The target is an organic solvent tolerance-like N-terminal domain-containing protein from Bacteroidota.

Target sequence: MKRKLTFLLGLLLCYSLFSKSQTLTSAHFRISDREKGIRSVELNINNTIIIGLNSQGDISYIEEAEGALPDYTSDLEYTDDGGSKLIANQKIEYYDHFDDNKSGKVKWIGGIKIDYNDNFDIHDPKGKIKSIGNIQIKYNNAFDIHDKSGTMKSIGPIQIKYNNVFDIHDPADKVKSIGNVKITYFNAFDAQRLFGKIKSIKGNSKKIYVTK

Starting nanobody, numbered sequentially along the chain: AVQLQASGGGFVQPGGSLRLSCAASGFTFSVFTMGWFRQAPGKEREFVSAISRQGGKTYYADSVKGRFTISRDNSKNTVYLQMNSLRAEDTATYYCAAGFGLAGFMSVDNEDLYWGQGTQVTVSS

Here is the predicted structure of the unmutated complex.
């Protein structure tokens, strides 16, 4: 029980530290025939919390996932600004007015911290969600010269690609892939009335699901 | 294409029961929250009930609590509304809907719901 057991114990401890972080159980995406980009995404975290993001990448709702303990005292709650949150048995805390450009934004959902791009994130869209716990959210910026700045580039390990200037026959700026899910559109070789409409969505799974 | 087909409406006397069904196709049913709305003539469409993706959580408008029961069978891609102790005020066209997020069903402004054609429920003496 010498170096090998100590090494194994060290590996188990490192694994435990990462296992205390948030696991993205699933991500469900909405896209559109008419509109560009992602219309919405629903993130299921640890199969206990669901966070809905709108087309701007802002939190639009929070609700219990199927794995949360039953709590019949929880009520639906909506904000006056058109946002919504489902208040399951999770405490929601907000950044206060001393937190500069994060003031009034959701800071904690239970034990999950929400962070936002600030003035030190000089190449990223200010005020957009930077992370949900350990799940990083990245955006295309000025260095992504072939992609529209401000569009969502990745959610954790899920890479998001768009039709760009090299996709000359395809509808510009439409979502081309989300992880292993591939999206195709009726394009310049199809009837004009179909141009830009979703032709196929292939590769859906329980973890990454894309629909209109 | 997403399709939601509601059925099971009809005429019933006060105190009676009806069971509505909504068969779904064109999407992976178990990924969607399902719900029911109703609209009486001259009134706005109102929320009736919703059920989570696996059926573990259900929600009801106050006016139907204790009388209506929503359920789903993901193996049959179908959501149900059991309506008991029906009253004249329950007379309406009933619509099923599908979407992400239960909060979308409670919002008057959710553009992301898929809607079925309605089925008429008439409660009259």
């Amino acid at each position: 029980m010498k170096r090998k057991l100590t090494f194994l114990l060290g590996l188990l401890l490192c694994y435990s530290l990462f296992s205390k972080s948030q696991t993205l159980t699933s991500a469900h995406f909405r896209i559109s025939d008419r509109e560009k980009g992602i219309r919405s995404v629903e993130l299921n975290i640890n199969n206990t919390i669901i966070i809905g993001l709108n087309s701007q990448g802002d939190i639009s709702y929070i609700e219990e996932a199927e794995g949360a303990l039953p709590d019949y005292t929880s009520d639906l709650e909506y904000t006056d600004d058109g946002g919504s949150k489902l208040i399951a048995n999770q405490k929601i805390e907000y950044y206060d007015h001393f937190d500069d450009n994060k003031s009034g934004k959701v800071k904690w959902i239970g034990g999950i911290k929400i962070d936002y791009n600030d003035n030190f994130d000089i190449h990223d869209p200010k005020g957009k969600i930077k992370s949900i716990g350990n799940i990083q959210i990245k955006y295309n910026n000025a260095f992504d010269i072939h992609d529209k700045s401000g569009t969502m580039k990745s959610i954790g390990p899920i890479q998001i690609k768009y039709n760009n200037v090299f996709d000359i026959h395809d509808p510009a700026d439409k979502v081309k892939s989300i992880g292993n899910v591939k999206i195709t559109y009726f394009n310049a070789f199809d009837a004009q009335r179909l141009f830009g409409k979703i032709k196929s969505i292939k590769g859906n799974s329980k973890k990454i699901y894309v629909t209109k | 294409a997403v399709q939601l087909q509601a059925s099971g409406g009809g005429f019933v006397q006060p105190g009676g029961s009806l069971r509505l069904s909504c068969a779904a196709s064109g999407f992976t049913f178990s990924v969607f929250t399902m719900g029911w709305f109703r609209q009486a003539p001259g009134k706005e469409r109102e929320f009736v009930s919703a059920i989570s993706r696996q059926g573990g959580k259900t929600y009801y408008a106050d006016s139907v609590k204790g009388r209506f029961t929503i359920s789903r069978d993901n193996s049959k891609n179908t959501v149900y509304l059991q309506m008991n102790s029906l009253r004249a005020e329950d007379t309406a066209t009933y619509y099923c809907a599908a979407g992400f997020g239960l909060a979308g069903f409670m919002s008057v402004d959710n553009e992301d719901l898929y809607w079925g054609q309605g089925t008429q429920v008439t409660v009259s003496s």

All structures and binding outcomes here are computed predictions, not laboratory measurements.

## Variant 1: S52N/R53E

In the binder's CDR2, Ser52 hydrogen-bonds to target Glu66, and Arg53 forms a salt bridge with target Glu42. Once S52N/R53E is made, the binder is predicted to grip far more loosely than the starting design does. It cannot be placed reliably, plausibly because Glu53 brings negative charge to an acidic patch.

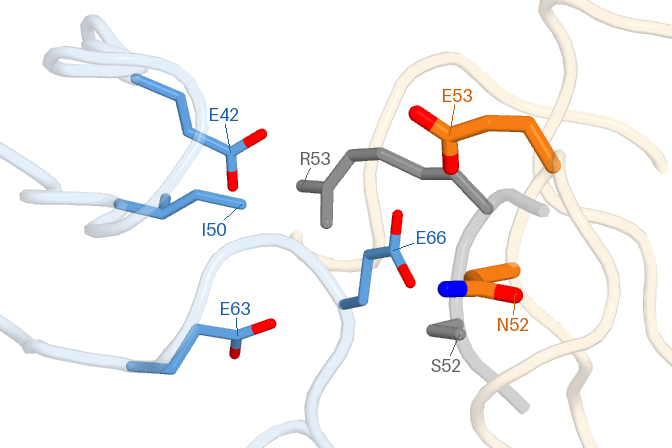
S52N/R53E beside target Glu42, Glu63 and Glu66, with old side chains gray, new ones orange and target residues blue. Dashes in these pictures mark polar contacts in a single prediction; the discussion ignores those that don't recur across predictions.

## Variant 2: Q54N/F100D

Binder Gln54 rests against target Glu66, while Phe100 in CDR3 nestles among target His28, Phe29, Arg30, Glu42 and Thr211. When Q54N/F100D is modeled, the complex is greatly destabilized. No dependable arrangement emerges, and trading a well-surrounded ring for a small acid is the likelier cause.

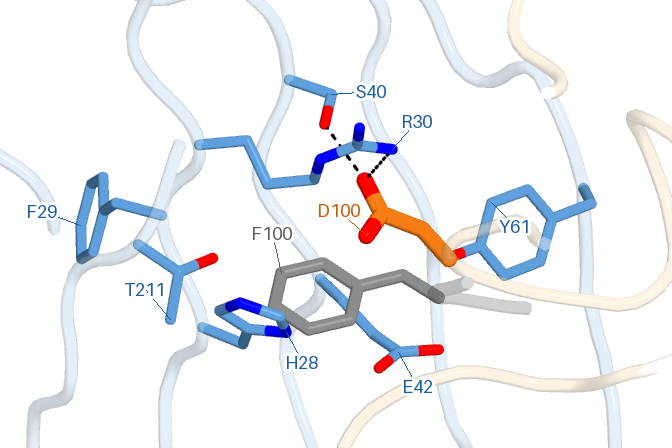
F100D among target His28, Phe29, Arg30, Glu42 and Thr211.

## Variant 3: G56E/Y114W

The backbone of binder Gly56 bonds to target Glu66, and Tyr114 in CDR3 hydrogen-bonds to the backbone of target Lys212. Against the target, G56E/Y114W is predicted to perform better than the running best, and both swaps carry forward.

Trp114 keeps that bond and lies against target Arg30, Thr211 and Lys212. Glu56 adds a bond to the backbone of target Gly67, and its CDR2 neighbors gain contacts. These gains may outweigh its like charge near Glu66.

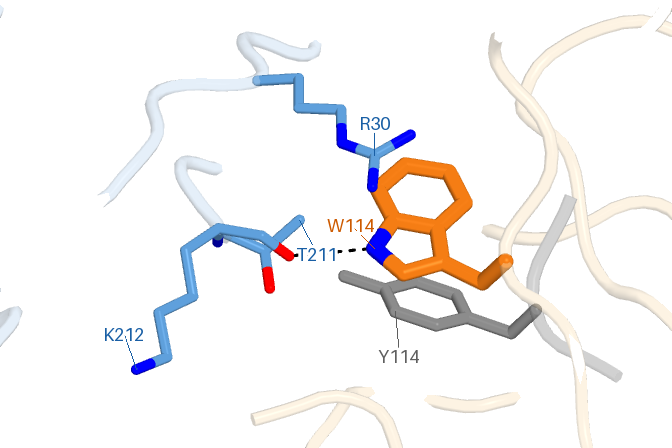
Y114W beside target Arg30, Thr211 and Lys212.

## Variant 4: V31S/W114Y

Val31 in CDR1 touches target His28 and Tyr209, and binder Trp114 covers target Arg30, Thr211 and Lys212. The V31S/W114Y variant is expected to bind much less strongly than the running best. Its placement is uncertain. Since the starting design docks with Tyr114, suspicion falls on the small, polar Ser31.

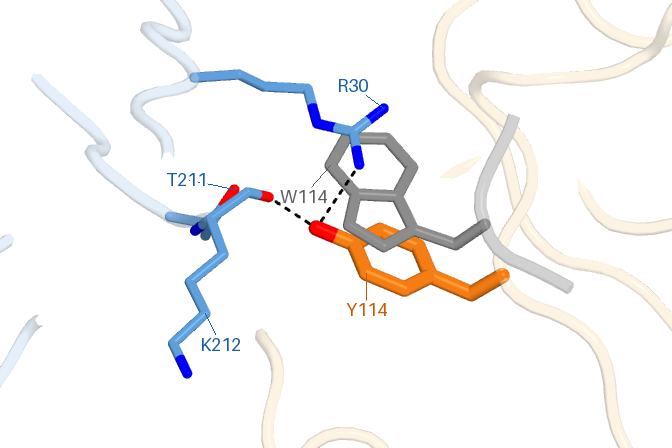
W114Y with target Arg30, Thr211 and Lys212.

## Variant 5: T28V/T33S/V108S

Thr28 in CDR1 leans on target Tyr209 and bonds to it through the backbone. Binder Thr33 and Val108 make no lasting target contact. Once T28V/T33S/V108S is made, the binder is predicted to grip more tightly, and this becomes the running best.

Val28 keeps the same contacts, both serines stay off the target, and binder Lys57 loses its salt bridge to target Glu64. The contacts do not explain the gain.

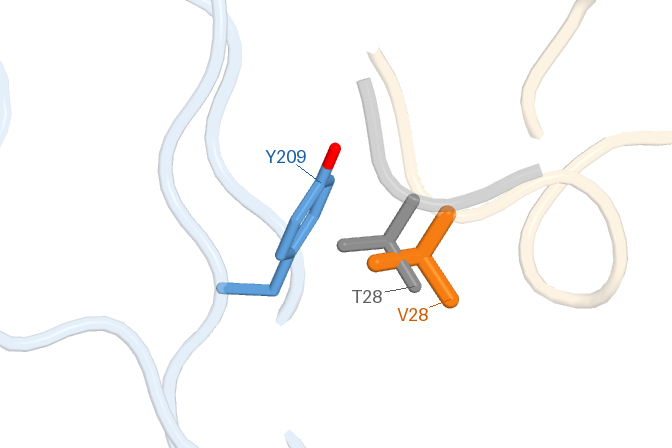
T28V beside target Tyr209.

## Variant 6: R53E/G101Y

Binder Arg53 now pairs with target Glu42 and Glu63, and the backbone of Gly101 in CDR3 bonds to target Glu42 and Tyr61. When R53E/G101Y is modeled, the complex is strongly destabilized relative to the running best. No clear binding mode remains. Charge repulsion at 53 and crowding at 101 could each be responsible.

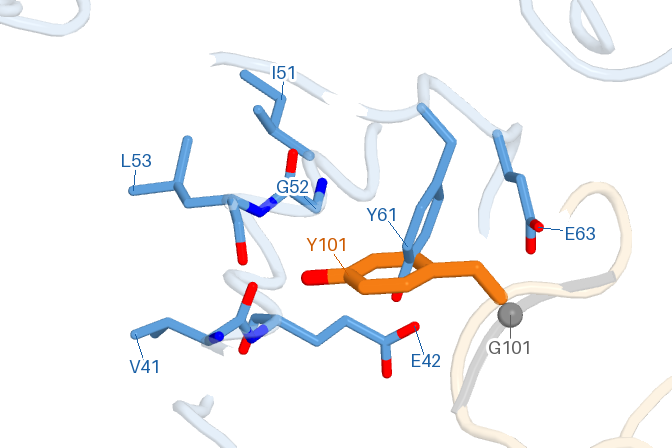
G101Y laid onto the earlier design's pose, near target Glu42, Tyr61 and Glu63.

## Variant 7: F32T/E111W/W114Y

Binder Phe32 meets target Tyr209, the backbone of binder Glu111 bonds to target Arg39, and Trp114 spans target Arg30, Thr211 and Lys212. Against the target, F32T/E111W/W114Y is predicted to perform far worse than the running best. Without a trustworthy structure, reduced aromatic packing and awkward bulk at 111 are only candidate reasons.

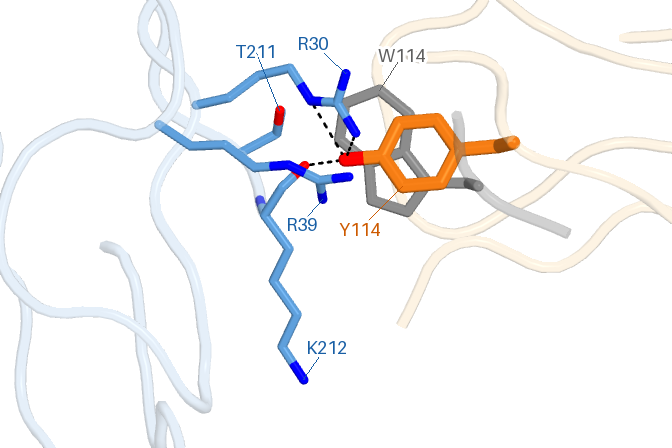
W114Y near target Arg30, Arg39, Thr211 and Lys212.

## Variant 8: V31L/R53K

Binder Val31 sits against target His28 and Tyr209, and Arg53 forms salt bridges with target Glu42 and Glu63. The V31L/R53K variant is expected to bind more strongly, and it becomes the running best.

Leu31 touches the same partners and may fill the space better. Lys53 keeps the Glu42 bridge and the backbone bond to target Glu66, though not the Glu63 bridge. Neither swap can be credited alone.

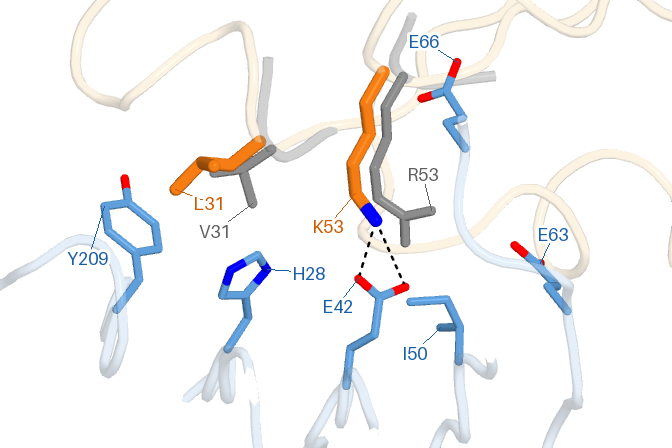
V31L/R53K with target His28, Glu42, Glu63, Glu66 and Tyr209.

## Variant 9: L31T/G101S/L113I

Binder Leu31 contacts target His28 and Tyr209, Gly101 bonds to target Glu42 and Tyr61, and Leu113 grazes target Arg30. Once L31T/G101S/L113I is made, the binder is predicted to grip far more loosely than the running best does.

The binder shifts. Thr31 keeps its neighbors and bonds to Arg30, but Ser101 merely touches Tyr61, binder Val28 and Phe32 leave Tyr209, and binder Lys53 approaches the like-charged Arg30. Lost anchoring at 101 and in CDR1 probably contributes.

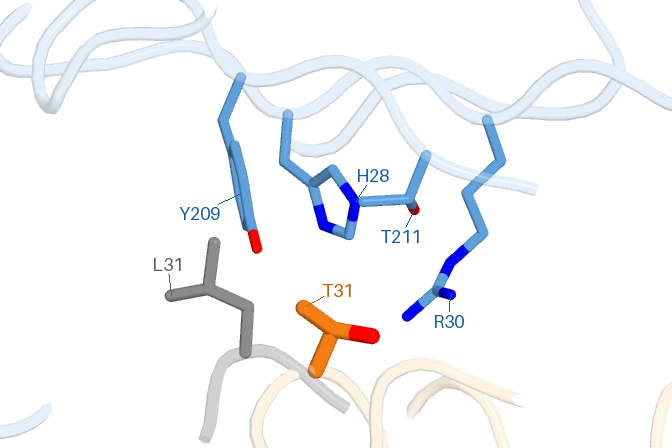
L31T among target His28, Arg30, Tyr209 and Thr211.

## Variant 10: S52P/Q54R

Binder Ser52 and Gln54 both touch and hydrogen-bond to target Glu66. When S52P/Q54R is modeled, the complex is much less stable than with the running best. The binder finds no convincing position. Proline lacks serine's hydroxyl and may distort the loop around Glu66.

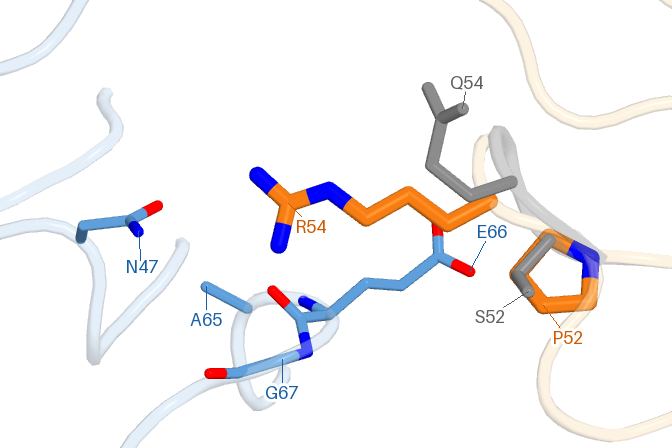
S52P/Q54R laid onto the earlier design's pose, near target Ala65, Glu66 and Gly67.

## Variant 11: E56G/W114Y

These swaps restore two starting residues, replacing Glu56, which contacts target Glu66 and Gly67, and Trp114, which covers target Arg30, Thr211 and Lys212. Against the target, E56G/W114Y is predicted to perform far worse than the running best.

Gly56 keeps only its backbone bond, and binder Gly55 loses its bond to Glu66. Tyr114 hydrogen-bonds to Thr211, but neither it nor binder Phe100 packs there now. This supports the Glu56/Trp114 pair without separating their effects.

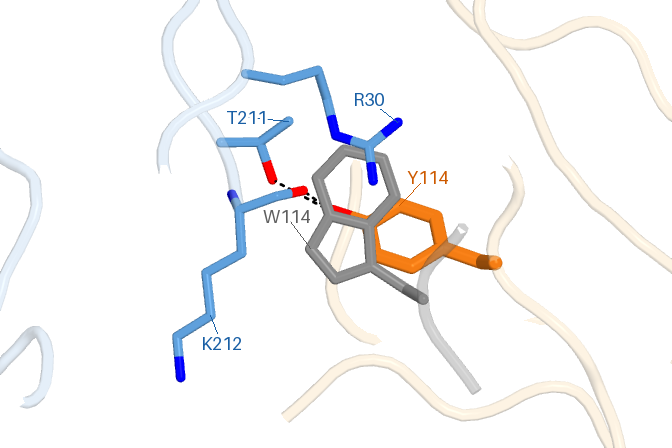
W114Y next to target Arg30, Thr211 and Lys212.

## Variant 12: F32L/G101D/L113A

Binder Phe32 rests on target Tyr209, Gly101 bonds to target Glu42 and Tyr61, and Leu113 brushes target Arg30. The F32L/G101D/L113A variant is expected to bind far less strongly than the running best. No reliable complex results. Asp101 is a likely culprit, adding bulk and negative charge beside Glu42.

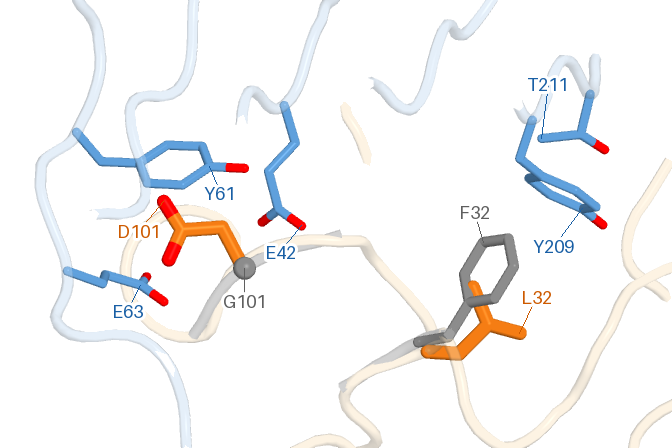
F32L/G101D laid onto the earlier design's pose, near target Glu42, Tyr61, Glu63 and Tyr209.

## Variant 13: Q54R/E56R/W114Y

Binder Gln54 and Glu56 flank target Glu66, with Glu56 also reaching target Gly67, and Trp114 lies on target Arg30, Thr211 and Lys212. Once Q54R/E56R/W114Y is made, the binder is predicted to grip much more loosely than the running best does.

Both arginines contact Glu66 without forming a salt bridge, the Gly67 bond disappears, and Tyr114 trades packing against Thr211 for a hydrogen bond. Added positive charge apparently does not compensate.

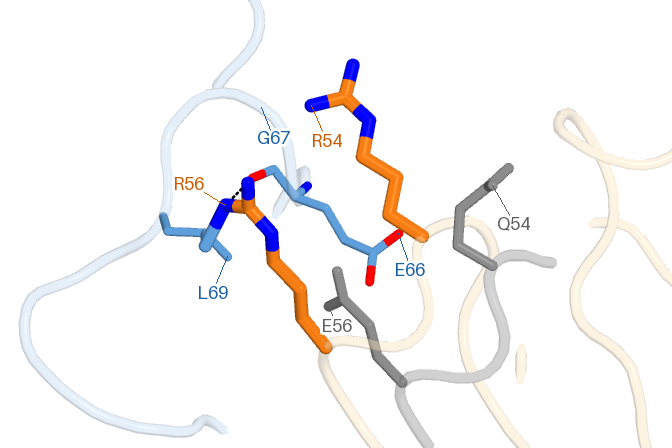
Q54R/E56R beside target Glu66, Gly67 and Leu69.

## Variant 14: L31T/A103G

Binder Leu31 touches target His28 and Tyr209, while Ala103 in CDR3 meets target Tyr61 and bonds through its backbone to target Glu63. When L31T/A103G is modeled, the complex is greatly destabilized relative to the running best.

Thr31 loses His28, Gly103 loses Tyr61, and the binder shifts, pulling its Phe32 off Tyr209. The lost nonpolar contacts probably help hold the loops in position.

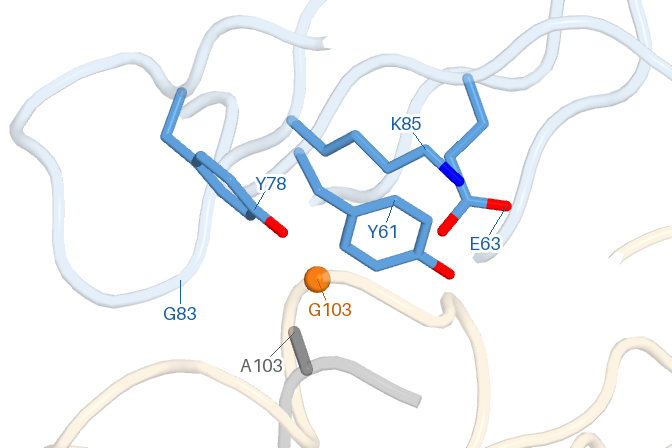
A103G near target Tyr61, Glu63 and Tyr78.

## Variant 15: F27L/D112N

Binder Phe27 only skims target Tyr209. Asp112 in CDR3 forms salt bridges with target Arg30 and Arg39 and hydrogen-bonds to target Ser40. Against the target, F27L/D112N is predicted to perform worse than the running best.

Leu27 remains peripheral. Asn112 hydrogen-bonds to both arginines but loses the salt bridges and the Ser40 bond, so the missing charge is the likelier cause.

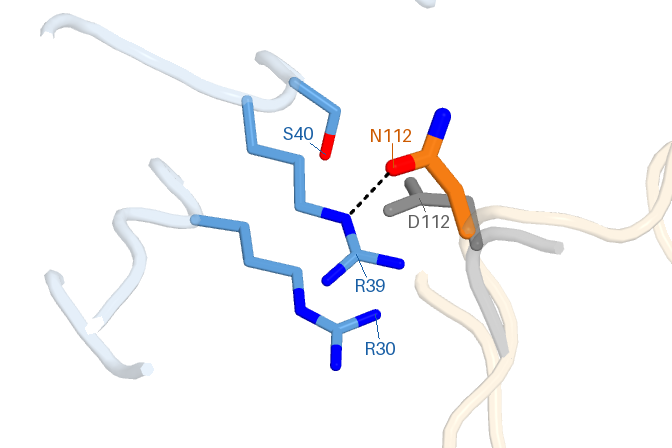
D112N with target Arg30, Arg39 and Ser40.

## Variant 16: G55R/F100W/L113I

Binder Gly55 bonds through its backbone to target Glu66, Phe100 sits among target His28, Phe29, Arg30, Glu42 and Thr211, and Leu113 grazes target Arg30. The G55R/F100W/L113I variant is expected to bind much less strongly than the running best.

Trp100 adds contacts with target Tyr209 and Ser40, and Ile113 stays marginal. However, Arg55 loses the Glu66 bond, and binder Asp112 loses its backbone bond to Arg30. The larger side chains may disturb the backbone fit.

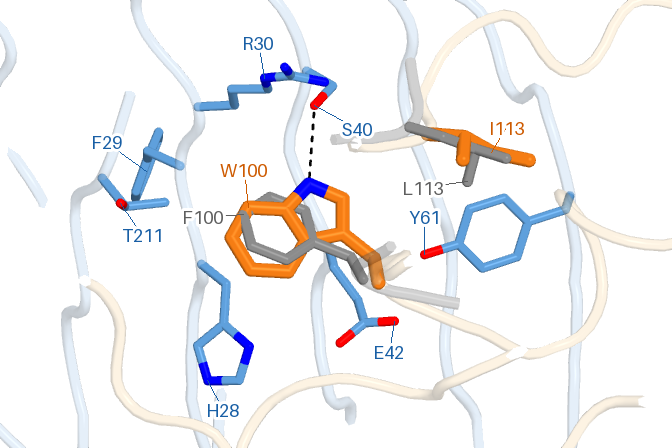
F100W/L113I with target His28, Phe29, Arg30, Ser40, Glu42 and Thr211.

## What this target wants

The best design overall carries T28V/V31L/T33S/R53K/G56E/V108S/Y114W, from variants 3, 5 and 8, and is predicted to bind far better than the start.

Final sequence: AVQLQASGGGFVQPGGSLRLSCAASGFVFSLFSMGWFRQAPGKEREFVSAISKQGEKTYYADSVKGRFTISRDNSKNTVYLQMNSLRAEDTATYYCAAGFGLAGFMSSDNEDLWWGQGTQVTVSS

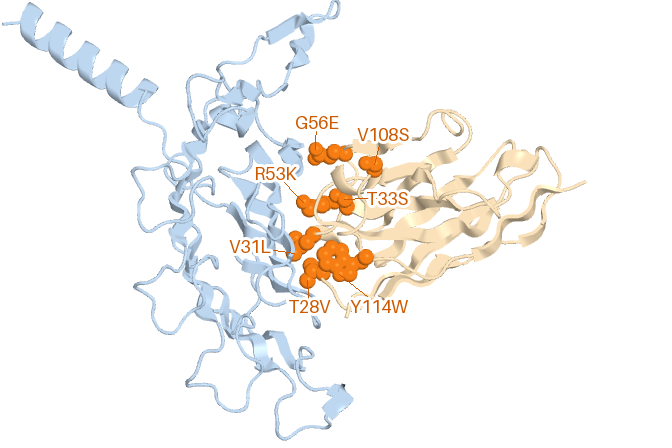
The final complex, with the target pale blue, the binder pale orange and side chains that differ from the start as orange spheres.

Every variant combines swaps, so preferences at single positions are inferences. In CDR3, the predictions favor Phe100 against the target strand from His28 to Arg30, Gly101 bonded to target Glu42 and Tyr61, and Ala103 against that same tyrosine. They also favor an acidic Asp112 for target Arg30 and Arg39, and a broad Trp114 ring over target Thr211 and Lys212.

In CDR1, they favor nonpolar Val28, Leu31 and Phe32 around target Tyr209. In CDR2, they favor a positive residue at 53 facing target Glu42, Ser52 and Gly55 in a loop that hydrogen-bonds to target Glu66, and Glu56 reaching target Gly67.

The predictions disfavor binders with acids at 53, 100 or 101, any tested side chain at 101, small polar residues at 31, proline at 52, or arginines at 54 to 56. Keeping the backbone hydrogen bonds appears to matter more than adding bulk or positive charge.